Interviewer: A tryptophan on one of the target's helices stands out at this site. The target is adenosylhomocysteine nucleosidase from Bacteroidales, possibly a single domain of it.

Target sequence: MKIAIVVAMQKELDLLLPHISDIVKSEKGRFIVYHGQMAGCEIIAMQSGIGKVNSALALQCMLNDFAPDLVINTGVAGGTGRTGILDVVVGSRVAYHDVWCGPGTVPGQASGCPQFFEPPCGLLDIPALDPAGGVIHGLIASGDIFVASSEETERIRGLYPDVAAVDMESASMAQTCWLSGVPFVSVRVVSDTPGAADNISQYENFWTDAPMRTFSVLMPLVEQISQQWKK

Starting binder, with three helices: GVDFDVPAMERDLAERASVGDLQRFLMMLEAYRRHLRERLAAGGLSEDEREDAEERLEIDEELIAATRRLLAER

Backbone model:
């Protein structure tokens, strides 16, 4: 099985790389890609760009070169009032909060695509993603702004009352994979809550705690996918 | 008082952060600066709350300056 792991931050990639054996580093345009073995799987690891276009282009280049069986996206995300700092959210649905393509589509729906992108059948049953272990199954909403205010969060909740996390890449990566016929899942860690008064604790959450939390989920997830999940 | 070891964070960012990591961190820092400035401008804070917010803003602005220096070096 060939699994692509696309992380939001180099800090997350640095935690992952020592666990990949027979590693080969290559450059694809402006992106660095690492290719090797982990848990009986072929692994392609990279850091995404920020935002919808950067992340979609980076991912499409990797899909063309490696043709993975599954793409796992991890990284930090903003809370929405339904999730707390360091909560792990797996995107049981992924959608845009800043897209509308006019008549014939609904708000959040890219033209010619579903409004909600969903992970492949059976993947959410993997024990590393089990809600009994504290993982929240929920909606991740993506857009090309850093969501930083209560007003922005309230607008997104008006569109998606159940939104669990917000980021800038999950939906565009999900769309890229959907258009290419490649299974996709996003696993995000809440690093900050927009409008929160305690900025000081959020700096360490963002830079240290969330990347470590992401890694602690990702390692058993890859292992269990290799053993238990069929494409 | 509010306290944070800005030099330690700057050293760790310098050693470990990619351009993209610095950009993500800067976006978060600027969002907090905007939030804190709006809170201070809106009024309604007690003296203790105002001093607390001003101290948090100073730390945030120090981190913004540090992160921008690191980006400029890249």

Designer: Every structure and outcome here is computed, with effects judged from the modelled interface rather than measured. Each trial alters the template, meaning the best binder so far.

Interviewer: The first trial puts glutamate in place of binder Ala17, phenylalanine in place of Tyr32 and leucine in place of Ile59. The originals touch target Trp207, Asn199 and Gln202, and Ile200, respectively. Harmful or helpful?

Designer: Very harmful, the prediction suggests. No reliable binding arrangement emerges, so contacts cannot single out a culprit.

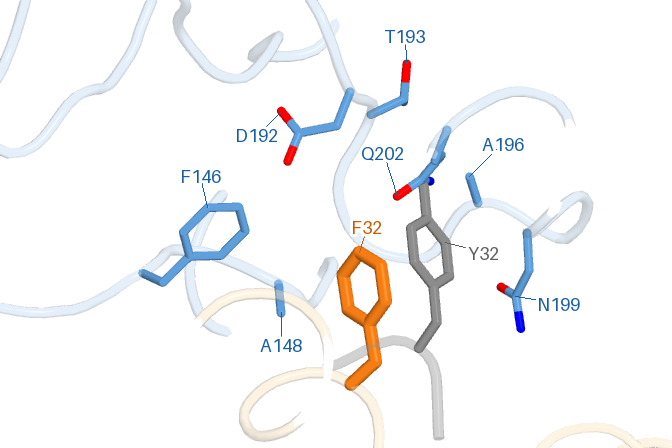
Phenylalanine in place of Tyr32 near target Asn199 and Gln202, with the old side chain gray, the new orange and target residues blue. Only one of the repeated predictions is pictured each time, with dashes for its possible hydrogen bonds; the description keeps to bonds found in a majority of the models.

Interviewer: Take glutamine in place of Leu13, lysine in place of Arg39 and leucine in place of Ile59. Leu13, in the first helix, rests on target Trp207, Arg39 grazes Ala197, and Ile59 meets Ile200. Does this bind less well?

Designer: Yes, less well, as predicted. The replacements keep those partners and Leu59 adds target Tyr203, but binder Phe4 loses its contacts and binder Met9 leaves Trp207. Thinner hydrophobic cover may be responsible.

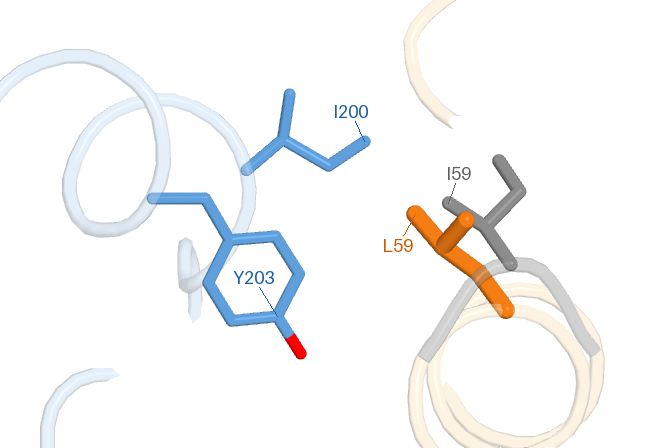
Leucine in place of Ile59 beside target Ile200 and Tyr203.

Interviewer: Now serine in place of Asp3, glutamate in place of Gln23 and arginine in place of Met27. Asp3 skims target Ile200, Gln23 skims Ile50, and Met27, in the second helix, lies against Ile50 and Phe146. Which binds more tightly, variant or template?

Designer: The template, by a wide predicted margin. The variant cannot be placed with confidence. Charges beside that greasy patch are plausibly costly.

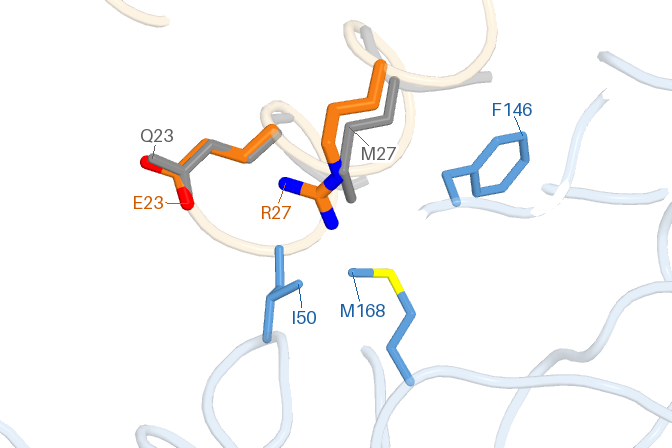
Arginine in place of Met27 and glutamate in place of Gln23, overlaid on the earlier pose near target Ile50, Phe146 and Met168.

Interviewer: Consider phenylalanine in place of Tyr32 and asparagine in place of His35, both in the second helix. Tyr32 contacts target Asn199 and Gln202, while His35 hydrogen-bonds to the Gly195 backbone. Could they tighten the hold?

Designer: Yes, a tighter hold is predicted, and this becomes the template. Phe32 keeps its neighbors and adds target Tyr203, while Asn35 bonds to the Ala148 backbone instead. A less polar ring and a compact amide may fit better. Phe32 also appears in the first trial, so its company evidently matters.

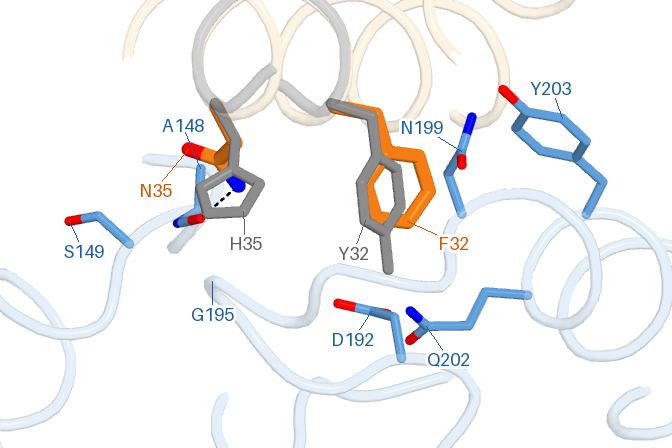
Phenylalanine in place of Tyr32 and asparagine in place of His35 among target Ala148, Gly195, Asn199, Gln202 and Tyr203.

Interviewer: Next, histidine in place of Phe4 and tyrosine in place of Arg56. Phe4, in a loop, covers target Ile200 and Tyr203. Arg56, in the third helix, pairs with Asp198 and bonds to Asn199. Is the binder improved?

Designer: It appears not; predicted binding worsens. His4 has no lasting contact, and Tyr56 leans on target Asp198 and Ile200 but cannot form a salt bridge. Either loss could matter.

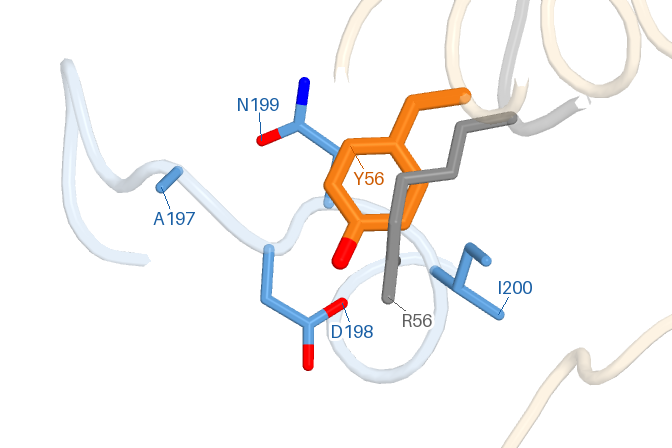
Tyrosine in place of Arg56 beside target Asp198, Asn199 and Ile200.

Interviewer: What about arginine in place of Asp12, which hydrogen-bonds to target Trp207, with isoleucine in place of Leu63, which touches Tyr203? Helpful or harmful?

Designer: Harmful, apparently, in the model. Ile63 keeps its partner, and Arg12 forms a salt bridge with target Glu204. That may not repay the lost bond, since arginine cannot accept a hydrogen bond from tryptophan as aspartate can.

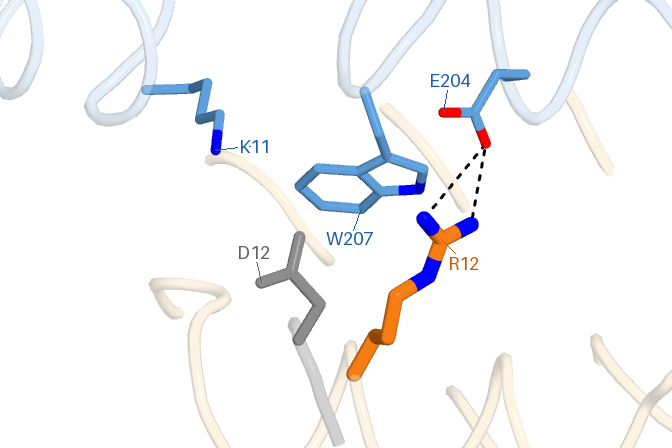
Arginine in place of Asp12 near target Lys11, Glu204 and Trp207.

Interviewer: Then threonine in place of Phe4, phenylalanine in place of Gln23 and serine in place of Arg39. Phe4 spans target Ile200 and Tyr203; the others only brush Ile50 and Ala197. Is binding weaker?

Designer: Yes, much weaker in the prediction. Thr4 keeps only Tyr203, Phe23 gains nothing, and Ser39 falls out of reach. Binder Met9 also leaves target Trp207. Threonine is probably too small to replace the ring, though its effect is not isolated.

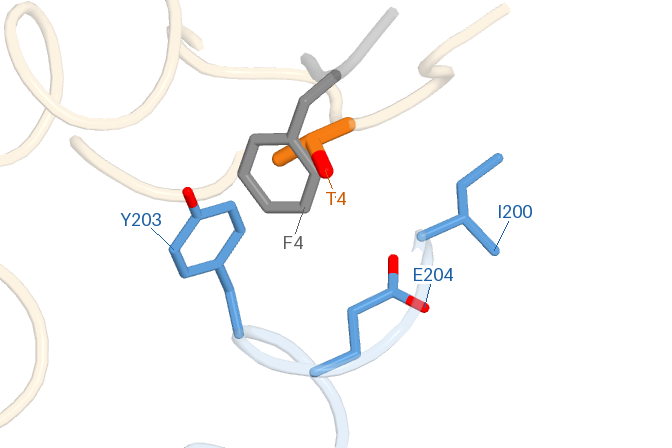
Threonine in place of Phe4 near target Ile200, Tyr203 and Glu204.

Interviewer: Suppose we have tyrosine in place of Ser18, glutamine in place of Phe32 and tryptophan in place of Arg39. Ser18, in a loop, touches target Gln10; Phe32 meets Asn199, Gln202 and Tyr203; Arg39 skims Ala197. Which design binds more tightly?

Designer: The template is expected to, by far. Tyr18 adds a hydrogen bond to target Asp14 and Gln32 makes one to Gln202, but the aromatic packing at 32 disappears and Trp39 finds no stable partner. Binder Asp12 and Arg56 also lose hydrogen bonds. The new bonds seemingly cannot compensate.

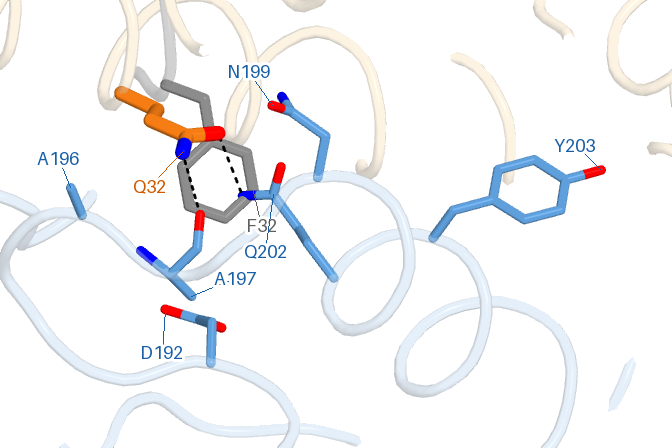
Glutamine in place of Phe32 near target Asn199, Gln202 and Tyr203.

Interviewer: Could isoleucine in place of Gln23, with serine in place of Ala31, strengthen the grip? Gln23 grazes target Ile50, and Ala31 nestles against Phe146 and Ala148.

Designer: No, the modelled grip is far looser. The binder shifts, bringing Ile23 against target Tyr203 and Phe206 and leaving Ser31 just within reach of Gln47. A hydroxyl may suit alanine's nonpolar niche poorly, or isoleucine may favor another placement.

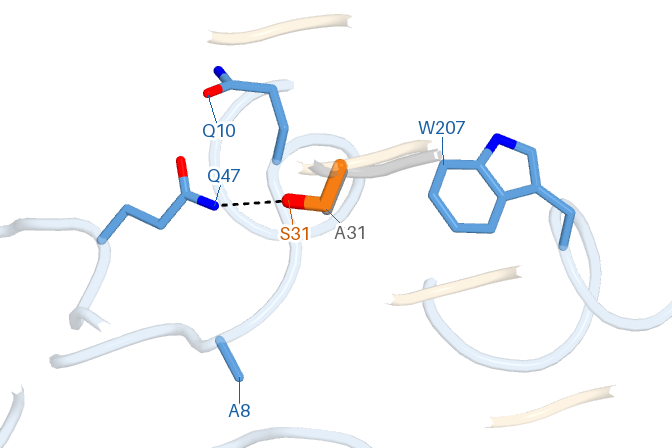
Serine in place of Ala31, with the old binder overlaid on the new pose, near target Ala8, Gln10, Gln47 and Trp207.

Interviewer: Is the binder improved by leucine in place of its Met9 and serine in place of Met28? The former touches target Tyr203 and Trp207, the latter Phe146, Tyr203 and Phe206.

Designer: It appears not; computed binding drops sharply. Leu9 retains only Trp207, and Ser28 scarcely reaches Phe146. Methionine's long, flexible chain can fill space between aromatic rings that serine probably leaves empty.

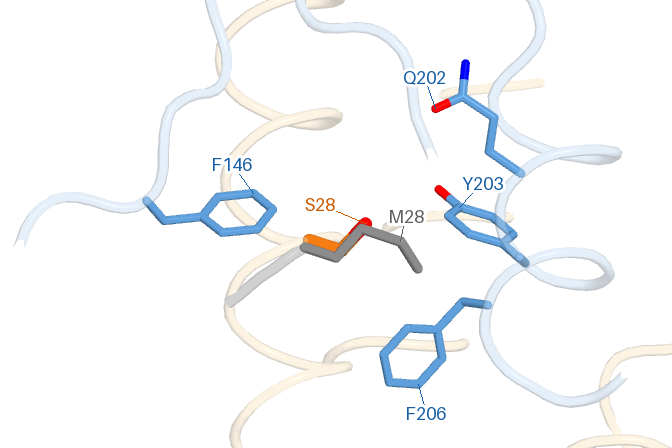
Serine in place of Met28 among target Phe146, Tyr203 and Phe206.

Interviewer: Take aspartate in place of Phe4, lysine in place of Leu13 and threonine in place of Arg39. The originals meet target Ile200 and Tyr203, Trp207, and, faintly, Ala197. Harmful or helpful?

Designer: Strongly harmful, by prediction. Lys13 still lies on Trp207, but Asp4 and Thr39 disengage, and binder Met9 and Asp12 lose that tryptophan. Putting charges where hydrophobic side chains sat likely unsettles this end of the binder.

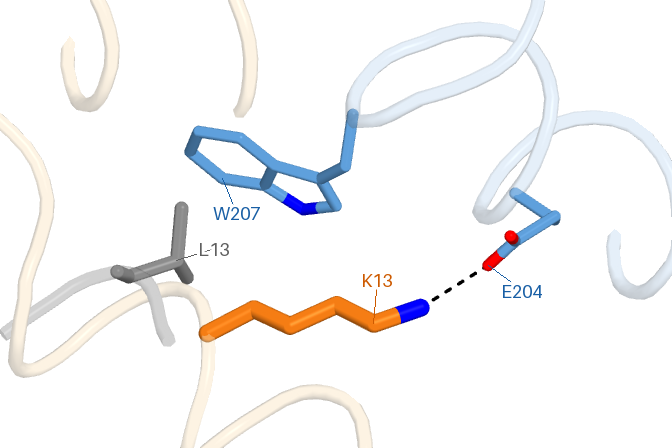
Lysine in place of Leu13 near target Glu204 and Trp207.

Interviewer: Now isoleucine in place of Ser18, beside target Gln10, and histidine in place of Met27, which in this template reaches Ile50, Phe146 and Met168. Does the variant bind less well?

Designer: Yes, far less well in the model. Ile18 keeps Gln10, but His27 loses Met168, and binder Asp12 and Asn35 lose their hydrogen bonds. A rigid, polar ring may fit that hydrophobic patch badly, though isoleucine could contribute.

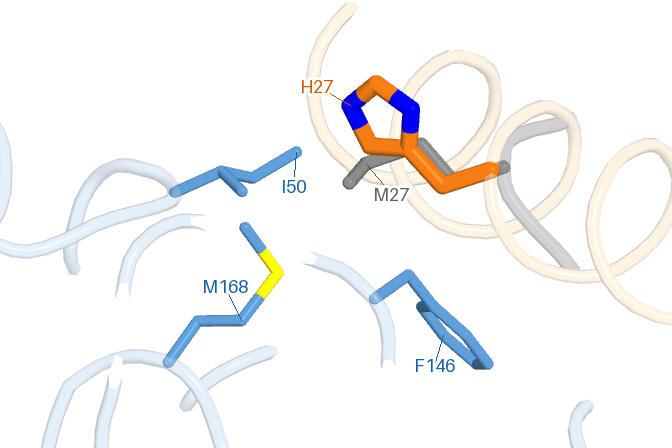
Histidine in place of Met27 near target Ile50, Phe146 and Met168.

Interviewer: Compare the template with leucine in place of that same Met27 and proline in place of Leu29, a second-helix residue touching target Tyr203. Which binds more tightly?

Designer: Neither; the predictions look equivalent, so the template stays. Leu27 keeps only Phe146, while Pro29 still meets Tyr203. Since Met168 is lost here too, staying nonpolar at 27 may matter more than reach. Proline usually strains helices, and the contacts don't explain its tolerance.

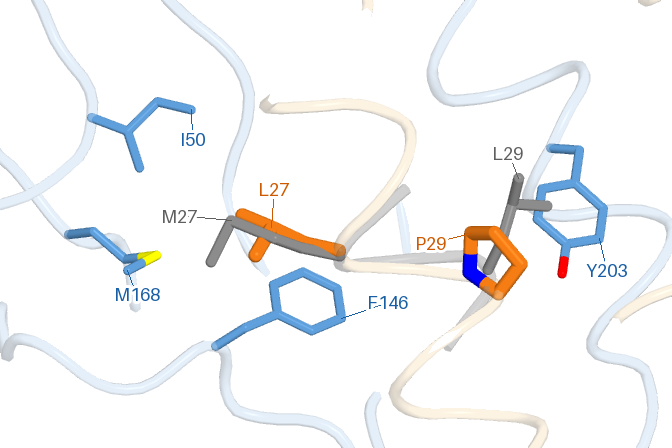
Leucine in place of Met27 and proline in place of Leu29 near target Ile50, Phe146, Met168 and Tyr203.

Interviewer: Consider asparagine in place of Ser18, threonine in place of Gly20 and histidine in place of Ala53. Ser18 touches target Gln10, Gly20 just approaches Gln47 and Ile50, and Ala53 has no regular partner. Could the hold tighten?

Designer: Yes, the computed hold is tighter, and all three substitutions enter the template. Asn18 hydrogen-bonds to target Gln47, Thr20 settles against Gln47 and Ile50, and His53 brushes Ala197. Binder Arg39 also bonds to the target's Gly195 backbone. Threonine plausibly fills room that glycine leaves, but the credit cannot be divided.

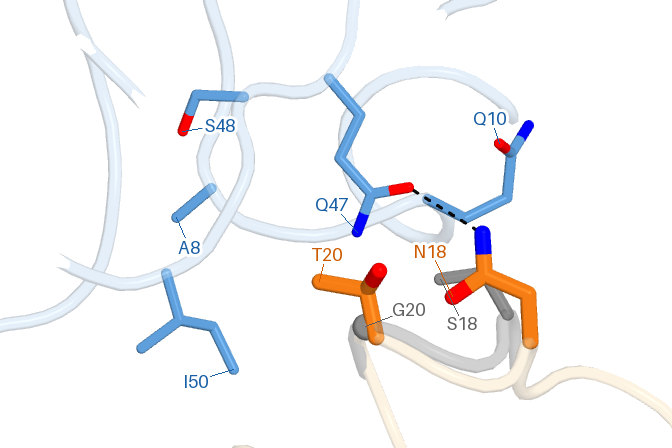
Threonine in place of Gly20 and asparagine in place of Ser18 near target Gln10, Gln47 and Ile50.

Interviewer: Is the binder improved by lysine in place of Leu36 and tyrosine in place of Leu63? Leu36 skims target Ala197 and Asn199, and Leu63, in the third helix, rests on Tyr203.

Designer: It appears not; predicted binding worsens. Lys36 disengages, and although Tyr63 keeps Tyr203, binder Val2 and Met9 lose their contacts. The larger ring may crowd its neighbors.

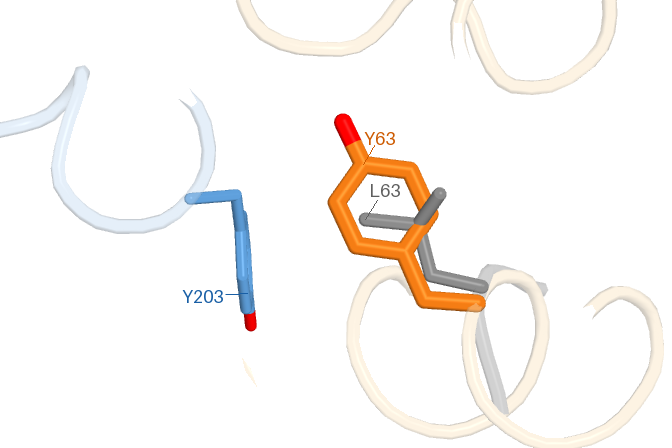
Tyrosine in place of Leu63 beside target Tyr203.

Interviewer: Which design comes out best overall?

Designer: The one carrying Asn18, Thr20, Phe32, Asn35 and His53. It is predicted to bind far better than the start, with a confidently modelled interface.

Its sequence: GVDFDVPAMERDLAERANVTDLQRFLMMLEAFRRNLRERLAAGGLSEDEREDHEERLEIDEELIAATRRLLAER

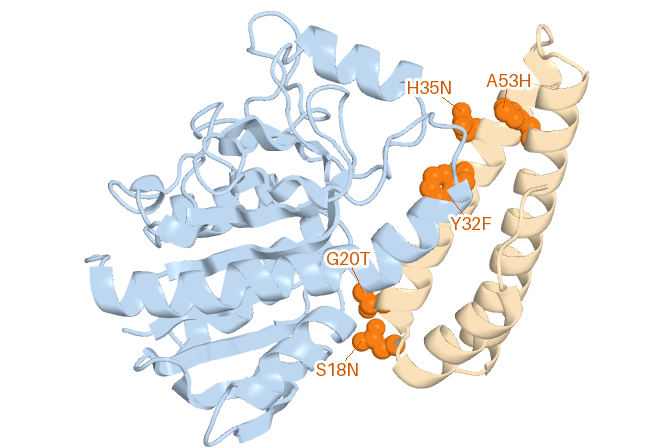
The final complex, with the target pale blue, the binder pale orange and side chains differing from the start as orange spheres.

Interviewer: What does this target want from a binder?

Designer: The predictions favor hydrophobic cover for target Ile200, Tyr203, Phe206 and Trp207, supplied by binder Phe4, Met9, Leu13, Phe25, Met28, Phe32 and Leu63. Near target Phe146, they favor methionine or perhaps leucine at 27 and a small alanine at 31.

Polar partners complete the fit. Binder Asp12 pairs with target Lys11 and Trp207, Arg24 with Glu169, Arg56 with Asp198, and Asp60 with Tyr203. Binder Asn18, Thr20 and Asp21 gather around target Gln47, while Asn35 and Arg39 bond to the backbone at Gly195.

The predictions disfavor shrinking the hydrophobic side chains or making them polar, bulk at 18, and giving up the charges at 12 and 56. Because substitutions come in groups, these remain inferences about individual positions.